The site on this DUF5615 domain-containing protein from Actinomycetota posed a mixed chemical problem. Built largely from loops, it set aromatic and aliphatic side chains among charged ones, so a binder had to cover nonpolar surface without leaving polar groups buried and unpaired.

Target sequence: MRFLIDEMFPPVACVRLGELGHDAVHVRDRGVEACPDQDVAAVAAREGRVLVTENVKDFAAERDLVVVCVLKSRLPAQGMGPHLADLLDGWASANSQPYVGLHWPKTSG

Starting nanobody: QLQLVESGGGLVQAGGSMRLSCAASRNISDMLIGWHRQAPGKQRELVAKIFGTSINYADSVKGRFTISRDNTKNTVYLQMNSLKVEDTAVYYCAADDFDGIEAYWGQGTQVTVSS

Here is the predicted structure of the unmutated complex.
């Protein structure tokens, strides 16, 4: 699956996602780190990427976007990048053609 | 806790109209509310959503469907006009309060459009 990882998540998530067979980029790799949400959304839409972010409400009004919502508080602080990547891999396996809108993958407890 | 109950589905001839209702168990004015549909053998798709003053439609329904909200009744509507056979699906109401757990979903209501 193609992902765009938002700035609150570590870029190493993209490395692990690549090892799992996904095409993942971080917002820093597209020059939209610390940019307005509309710029981040535009990159995701143009490249056909699922946006991964904690700030889901900021993207709620987006028309053509698949957003995967992950709270940092639900991920281990140590190894956050790899844990996020494993969560996204599991979600993508269950959602091969995700509908446009918001998605809340289940975190294992 | 939030419960959503869809109603208004049924059988309608192509070219006809139908209004779906989604009754919520509490105030939903601050939530993202959407109508989704799933036809047999297909993936669930977003049909329409409303968040504050922002309203969006899937291209396949734009100009034919209208989402609206009555906050005094905690109810969201989907007015469906110029119905086509390809609009046949189970229609689901969904609400998202952004709390990071899951969206709330109704049980769905069947809409069948006959030629």
């Amino acid at each position: 699956m193609r992902f765009l990882i938002d700035e609150m998540f570590p870029p190493v998530a993209c490395v692990r996602l690549g090892e799992l067979g996904h095409d993942a980029v971080h917002v820093r790799d597209r020059g939209v780190e610390a940019c307005p949400d509309q710029d981040v959304a535009a990159v995701a839409a143009r490249e056909g990427r699922v946006l991964v972010t904690e700030n889901v409400k900021d993207f709620a009004a987006e028309r053509d976007l698949v957003v995967v919502c992950v709270l940092k508080s639900r991920l281990p602080a140590q190894g956050m990048g790899p844990h996020l990547a494993d969560l996204l891999d599991g979600w993508a396996s269950a959602n091969s053609q995700p509908y446009v809108g918001l998605h809340w993958p289940k975190t294992s407890g | 806790q939030l419960q959503l109950v869809e109603s208004g589905g049924g059988l309608v001839q192509a070219g006809g109209s139908m209004r779906l209702s989604c009754a919520a168990s509490r105030n939903i004015s601050d939530m993202l509310i959407g109508w989704h549909r799933q036809a047999p053998g297909k993936q669930r798709e977003l049909v329409a959503k409303i968040f504050g003053t922002s309203i969006n439609y899937a291209d396949s329904v734009k100009g034919r469907f209208t989402i609206s909200r009555d906050n005094t009744k905690n109810t969201v509507y989907l007015q469906m006009n110029s119905l086509k056979v390809e609009d046949t699906a189970v229609y689901y109401c969904a609400a998202d309060d952004f709390d990071g757990i899951e969206a709330y979903w109704g049980q769905g209501t069947q809409v069948t459009v006959s030629s």

All structures and binding effects described here were computed, not measured. Residues are numbered sequentially along each chain, with no antibody scheme.

At the start, the nanobody's CDR3 lay against target Val56, Lys57, Ala60, Leu102 and Trp104. CDR2 met the target between Lys57 and Arg63, and framework residues covered target Gln97, Tyr99 and Val100.

## Mutant 1

F51Q/D96L gave a far worse predicted binder than the starting design. Binder Phe51 had rested on target Lys57 and Ala60, while Asp96 had touched target Leu102 and hydrogen-bonded to Trp104. Leucine cannot make that bond, but the mutant could not be placed reliably, and neither substitution could be blamed alone.

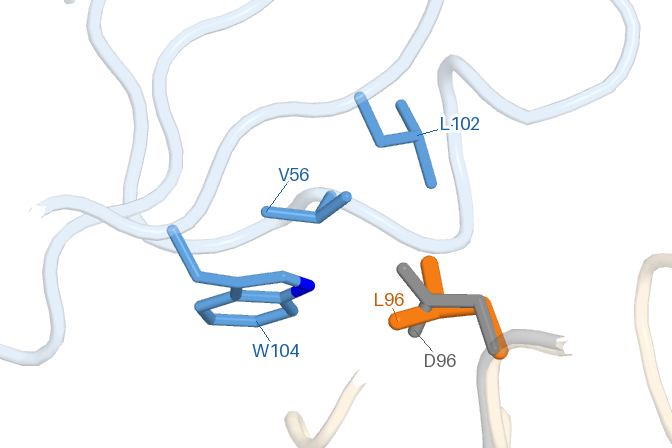
D96L laid onto the earlier pose near target Val56, Leu102 and Trp104, with the old side chain gray, the new one orange and target residues blue. Throughout, dashed lines are the polar contacts of just the one model drawn; the description keeps to bonds found in a majority of the models.

## Mutant 2

Predicted affinity for F51Y/I101E improved. Tyr51 kept the contact with target Ala60 but not Lys57, and Glu101, like the isoleucine, only grazed target Arg74 and Trp104. The backbone of binder Gly100 gained a hydrogen bond to Arg74, perhaps offsetting packing lost elsewhere. The substitutions were not tested apart, and both entered the running best.

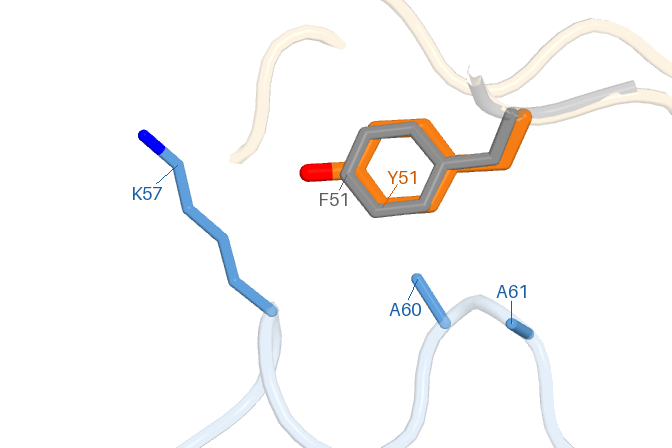
F51Y beside target Lys57, Ala60 and Ala61.

## Mutant 3

With N56D, the nanobody was predicted to be a far looser partner. Aspartate lay against target Arg63 as asparagine had, but formed no salt bridge despite its charge. Binder Gly100 also lost its bond to target Arg74, although these contacts hardly explained so large a drop.

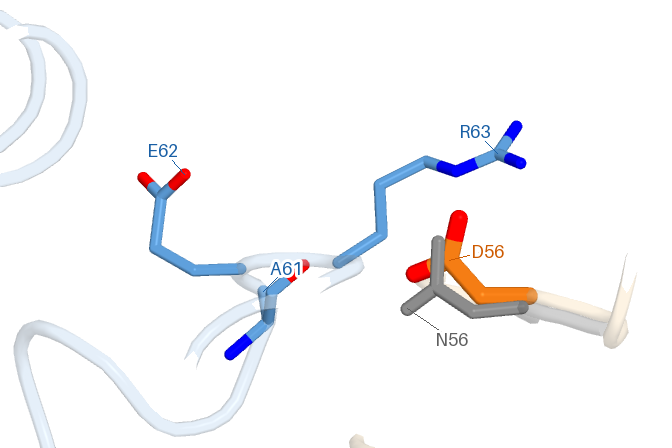
N56D beside target Ala61, Glu62 and Arg63.

## Mutant 4

S54T/D96F was expected to weaken the complex greatly. Binder Ser54 had only brushed target Ala61, whereas Asp96 had hydrogen-bonded to target Trp104. A phenyl ring cannot replace that bond, making D96F the likelier cause, though no dependable pose emerged to check this.

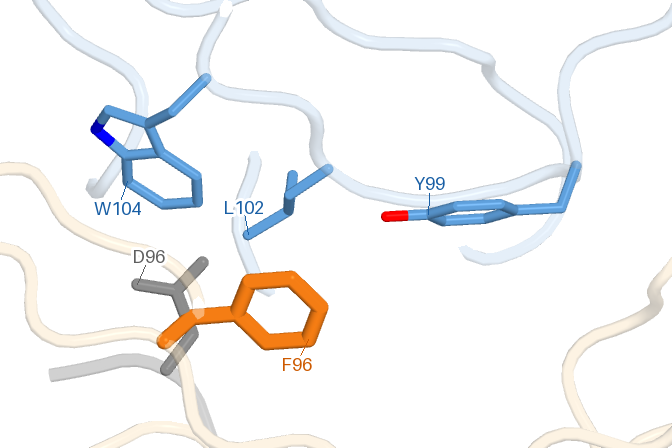
D96F with target Tyr99, Leu102 and Trp104.

## Mutant 5

The K49R mutant was modelled as binding far less readily than the running best. Binder Lys49 had hydrogen-bonded to the backbone of target Ala60 and Glu62. Arginine preserved the charge yet yielded no trustworthy pose, suggesting that its broad guanidinium group did not fit where the compact amine had.

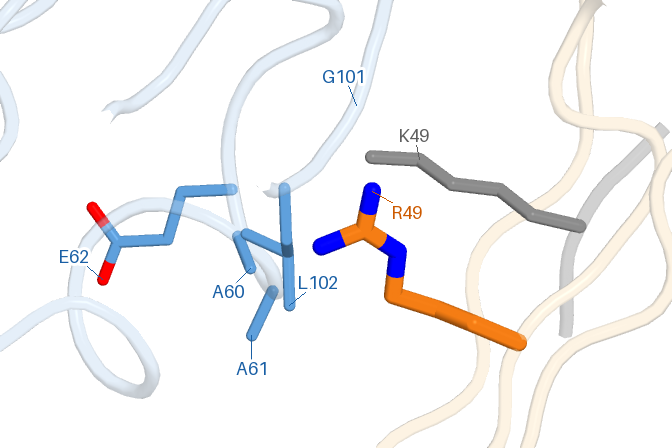
K49R with target Ala60, Ala61, Glu62, Gly101 and Leu102.

## Mutant 6

For E101M, the predicted outcome was a gain of affinity. Where glutamate had skimmed target Arg74 and Trp104, methionine packed against both and reached Cys69 and Leu71. A flexible, uncharged chain probably suited this largely nonpolar patch, outweighing the lost hydrogen bond from binder Gly100. Met101 was carried forward.

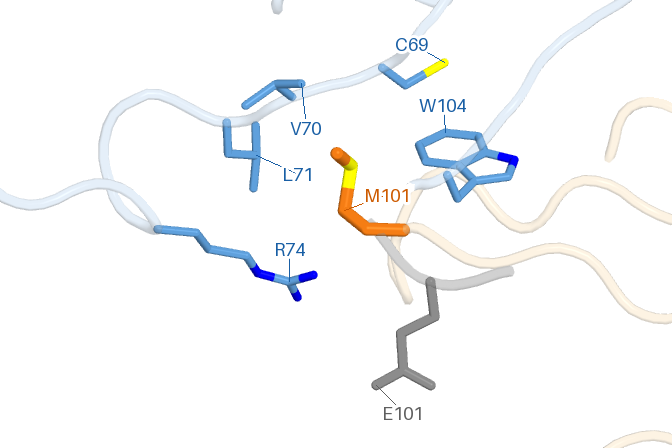
E101M among target Cys69, Val70, Leu71, Arg74 and Trp104.

## Mutant 7

G100D/E102R made a better predicted binder and became the running best. Before and after, binder position 100 scarcely reached target Arg74, and position 102 scarcely reached Trp104. Elsewhere, binder Leu32 regained target Leu102 and Tyr51 regained target Lys57, while Asp96 lost its packing on Trp104 but kept the hydrogen bond. The benefit may have come indirectly through loop shape or charge, and could not be assigned to either substitution.

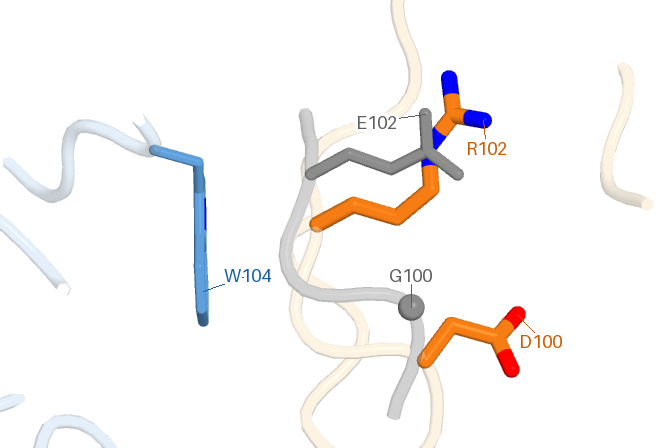
G100D/E102R near target Trp104.

## Mutant 8

Computed affinity for D96W/F98E was severely compromised. The pair removed both the hydrogen bond from binder Asp96 to target Trp104 and the Phe98 ring, which had spanned target Val56, Lys57, Ala60, Leu102 and Trp104. No reliable pose remained, and either loss could have been responsible.

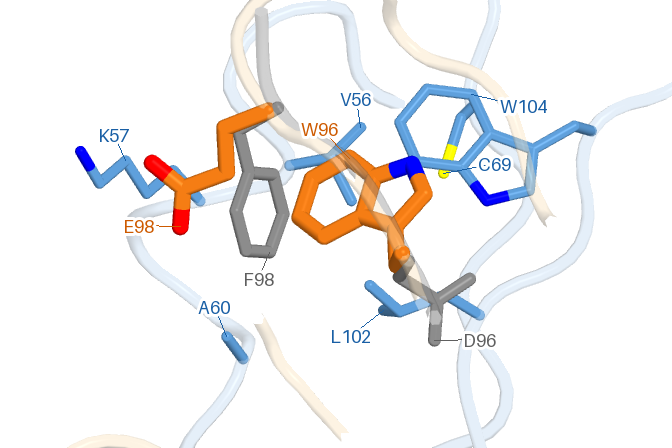
D96W/F98E laid onto the earlier pose near target Val56, Lys57, Ala60, Cys69, Leu102 and Trp104.

## Mutant 9

Given N56S/M101Y, the nanobody was predicted to be about as tight a partner as before. Ser56 gave up the asparagine's contact with target Arg63 and its hydrogen bond to the Ala61 backbone. Tyr101 covered target Leu71 and Trp104, as methionine did in the running best. Both substitutions may have been tolerated, or their effects may have cancelled. Neither was kept.

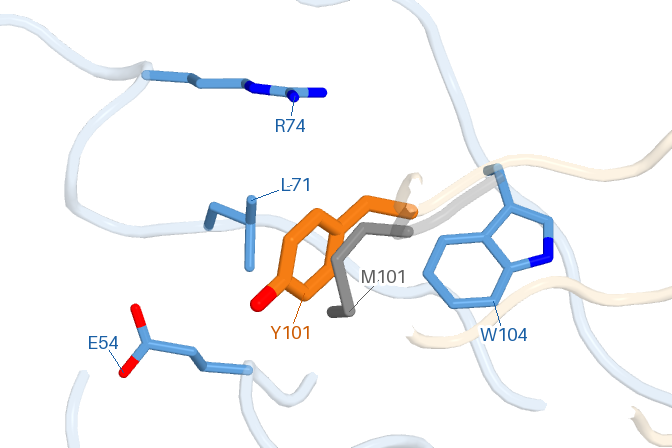
M101Y with target Glu54, Leu71, Arg74 and Trp104.

## Mutant 10

F98E/D100Q was expected to weaken the complex severely. Glu98 still touched target Val56, Lys57 and Trp104 but lost Ala60 and Leu102, while Gln100 gave up only a marginal contact with target Arg74. Replacing a ring with a carboxylate on nonpolar surface was plausibly the larger cost.

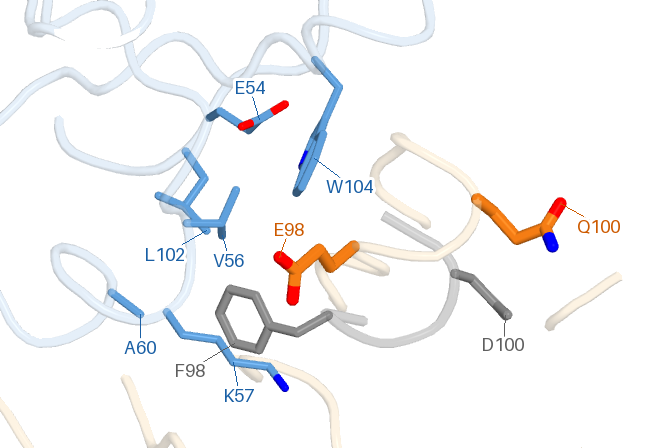
F98E/D100Q with target Glu54, Val56, Lys57, Ala60, Leu102 and Trp104.

## Mutant 11

The M101V mutant was modelled as binding about as readily as the running best. Valine retained the contacts with target Leu71 and Trp104, suggesting that a short nonpolar chain covered this patch adequately. Met101 stayed.

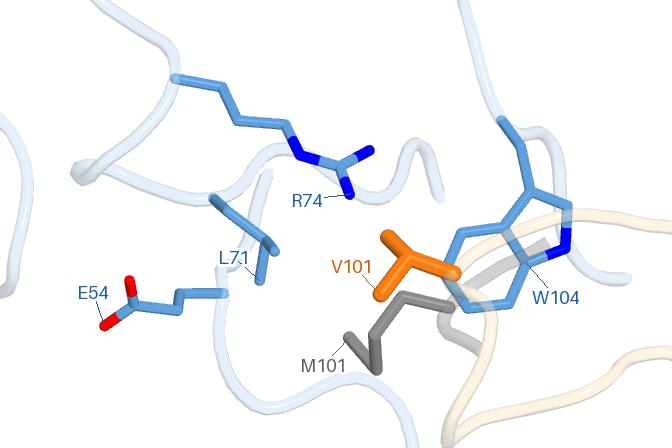
M101V beside target Glu54, Leu71, Arg74 and Trp104.

## Mutant 12

For F98I/D100W, the prediction was a loss of affinity. Ile98 kept most of the ring's contacts but missed target Ala60, and Trp100 found no steady partner. Target Lys57 gained a salt bridge with binder Asp99 but lost contact with binder Tyr51. The smaller isoleucine may have filled the site less well, though it was not tested alone.

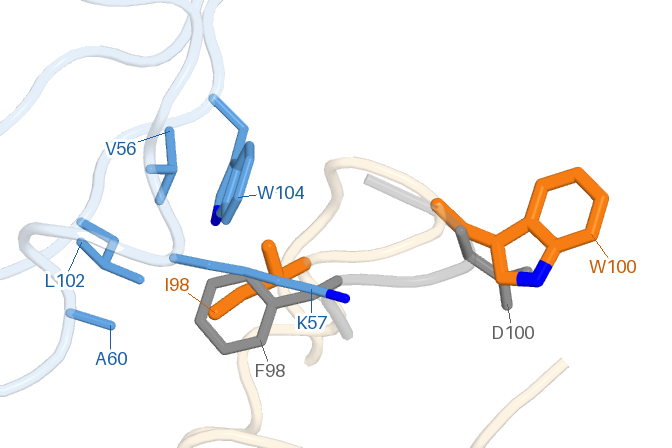
F98I/D100W with target Val56, Lys57, Ala60, Leu102 and Trp104.

## Mutant 13

K49F produced a worse predicted binder. The ring leaned on target Ala61 but could not donate lysine's hydrogen bonds to the Ala60 and Glu62 backbone. Binder Leu32 and Leu46 also parted from target Leu102 and Val100, respectively, so the added bulk may have disturbed neighbouring packing.

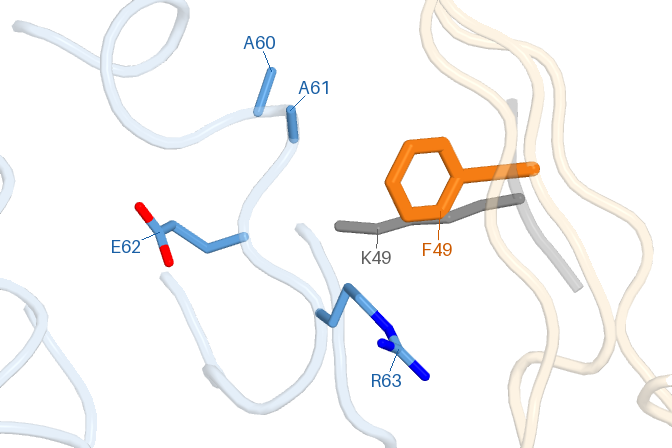
K49F beside target Ala60, Ala61, Glu62 and Arg63.

## Mutant 14

Predicted affinity for A103W fell sharply. Binder Ala103 had sat at the edge of target Trp104, and the mutant had no credible pose. There may have been too little room for an indole, although no contacts were available to show it.

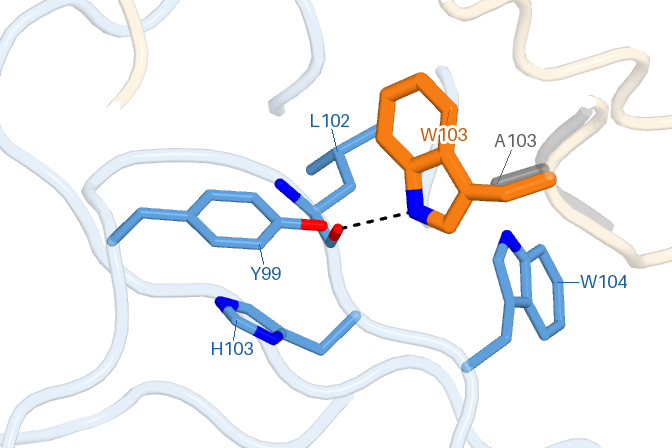
A103W near target Tyr99, Leu102, His103 and Trp104.

## Mutant 15

With K49W, the nanobody became a far looser partner in the prediction. Like phenylalanine, tryptophan traded the backbone hydrogen bonds for contact with target Ala61 and cost binder Leu32 and Leu46 the same packing. New CDR3 contacts, including a backbone hydrogen bond from Met101 to target Arg74, did not compensate. Together, the replacements at position 49 pointed to a need for lysine's particular bonding geometry.

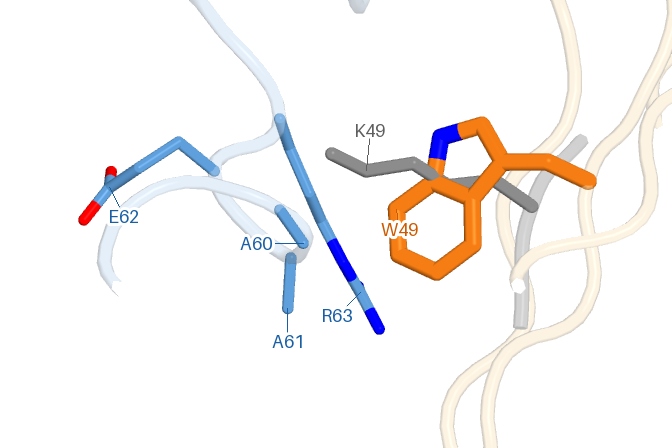
K49W beside target Ala60, Ala61, Glu62 and Arg63.

## Mutant 16

M101K was expected to strengthen the complex, and it joined the running best. Lysine lay against target Leu71 and Trp104 as methionine had, presumably through its hydrocarbon stem. Binder Asp96 regained packing on Trp104, but that had also happened with M101V without benefit. The positive charge may have helped, though the contacts did not explain the gain.

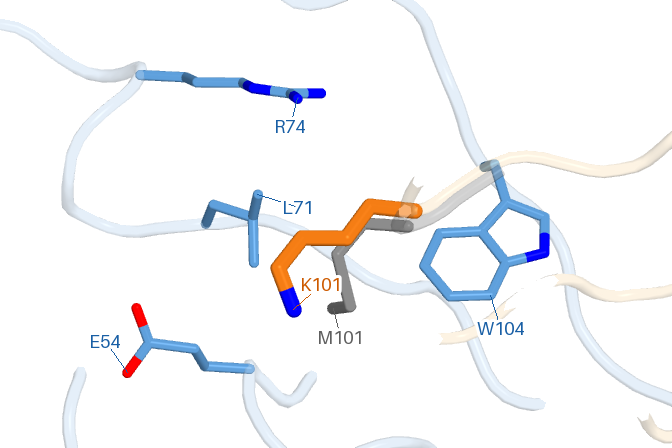
M101K with target Glu54, Leu71, Arg74 and Trp104.

## Mutant 17

The L32V mutant was modelled as binding about as readily as the running best. The shorter valine drew back from target Ala60 and Leu102, while binder Tyr51 picked up target Ala61, possibly in compensation. Leu32 was retained.

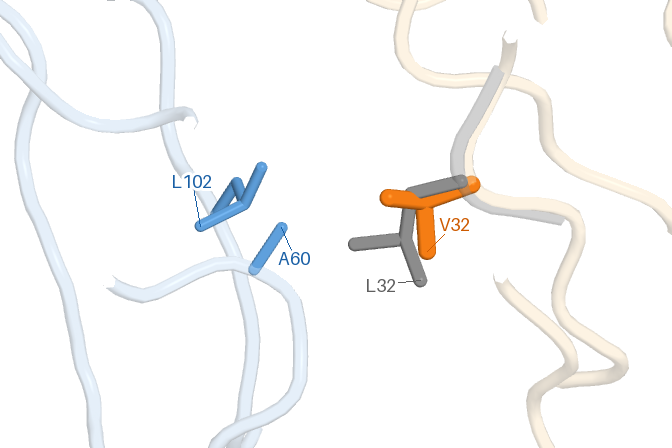
L32V near target Ala60 and Leu102.

## The best design and what the target favors

The overall best was mutant 16, which differed from the start by F51Y/G100D/I101K/E102R. It was predicted to bind far better than the start, with a confidently modelled interface.

Final sequence: QLQLVESGGGLVQAGGSMRLSCAASRNISDMLIGWHRQAPGKQRELVAKIYGTSINYADSVKGRFTISRDNTKNTVYLQMNSLKVEDTAVYYCAADDFDDKRAYWGQGTQVTVSS

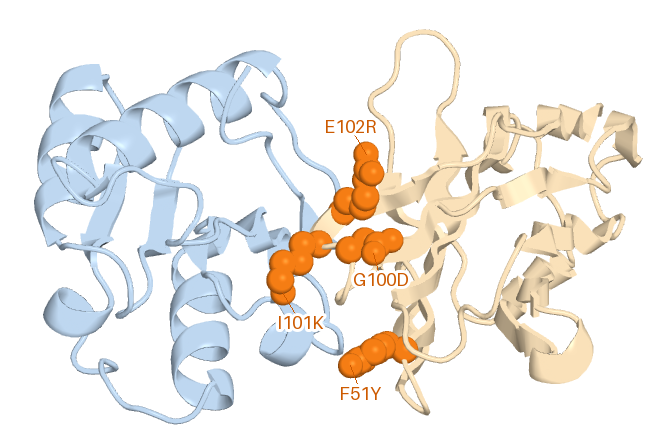
The final complex, with the target pale blue, the binder pale orange and side chains that differ from the start as orange spheres.

The predictions favored an interface built on binder Lys49, Asp96 and Phe98: an amine for the backbone of target Ala60 and Glu62, a small hydrogen-bond acceptor for target Trp104, and an aromatic ring across target Val56, Lys57, Leu102 and Trp104. The evidence was firmest for Lys49, since positions 96 and 98 were only changed alongside other substitutions.

At binder position 101, they favored a chain that packed against target Leu71 and Trp104, with lysine ahead of methionine or valine and glutamate behind. Tyr51, Asp100 and Arg102 arrived in favorable pairs, so their individual worth remained open. Position 32 accepted leucine or valine, and the framework contacts with target Gln97, Tyr99 and Val100 went untested.

The predictions argued against arginine or aromatics at binder position 49, aspartate at 56, bulky nonpolar residues at 96, glutamate at 98 and tryptophan at 103. They favored keeping specific hydrogen bonds over adding hydrophobic bulk.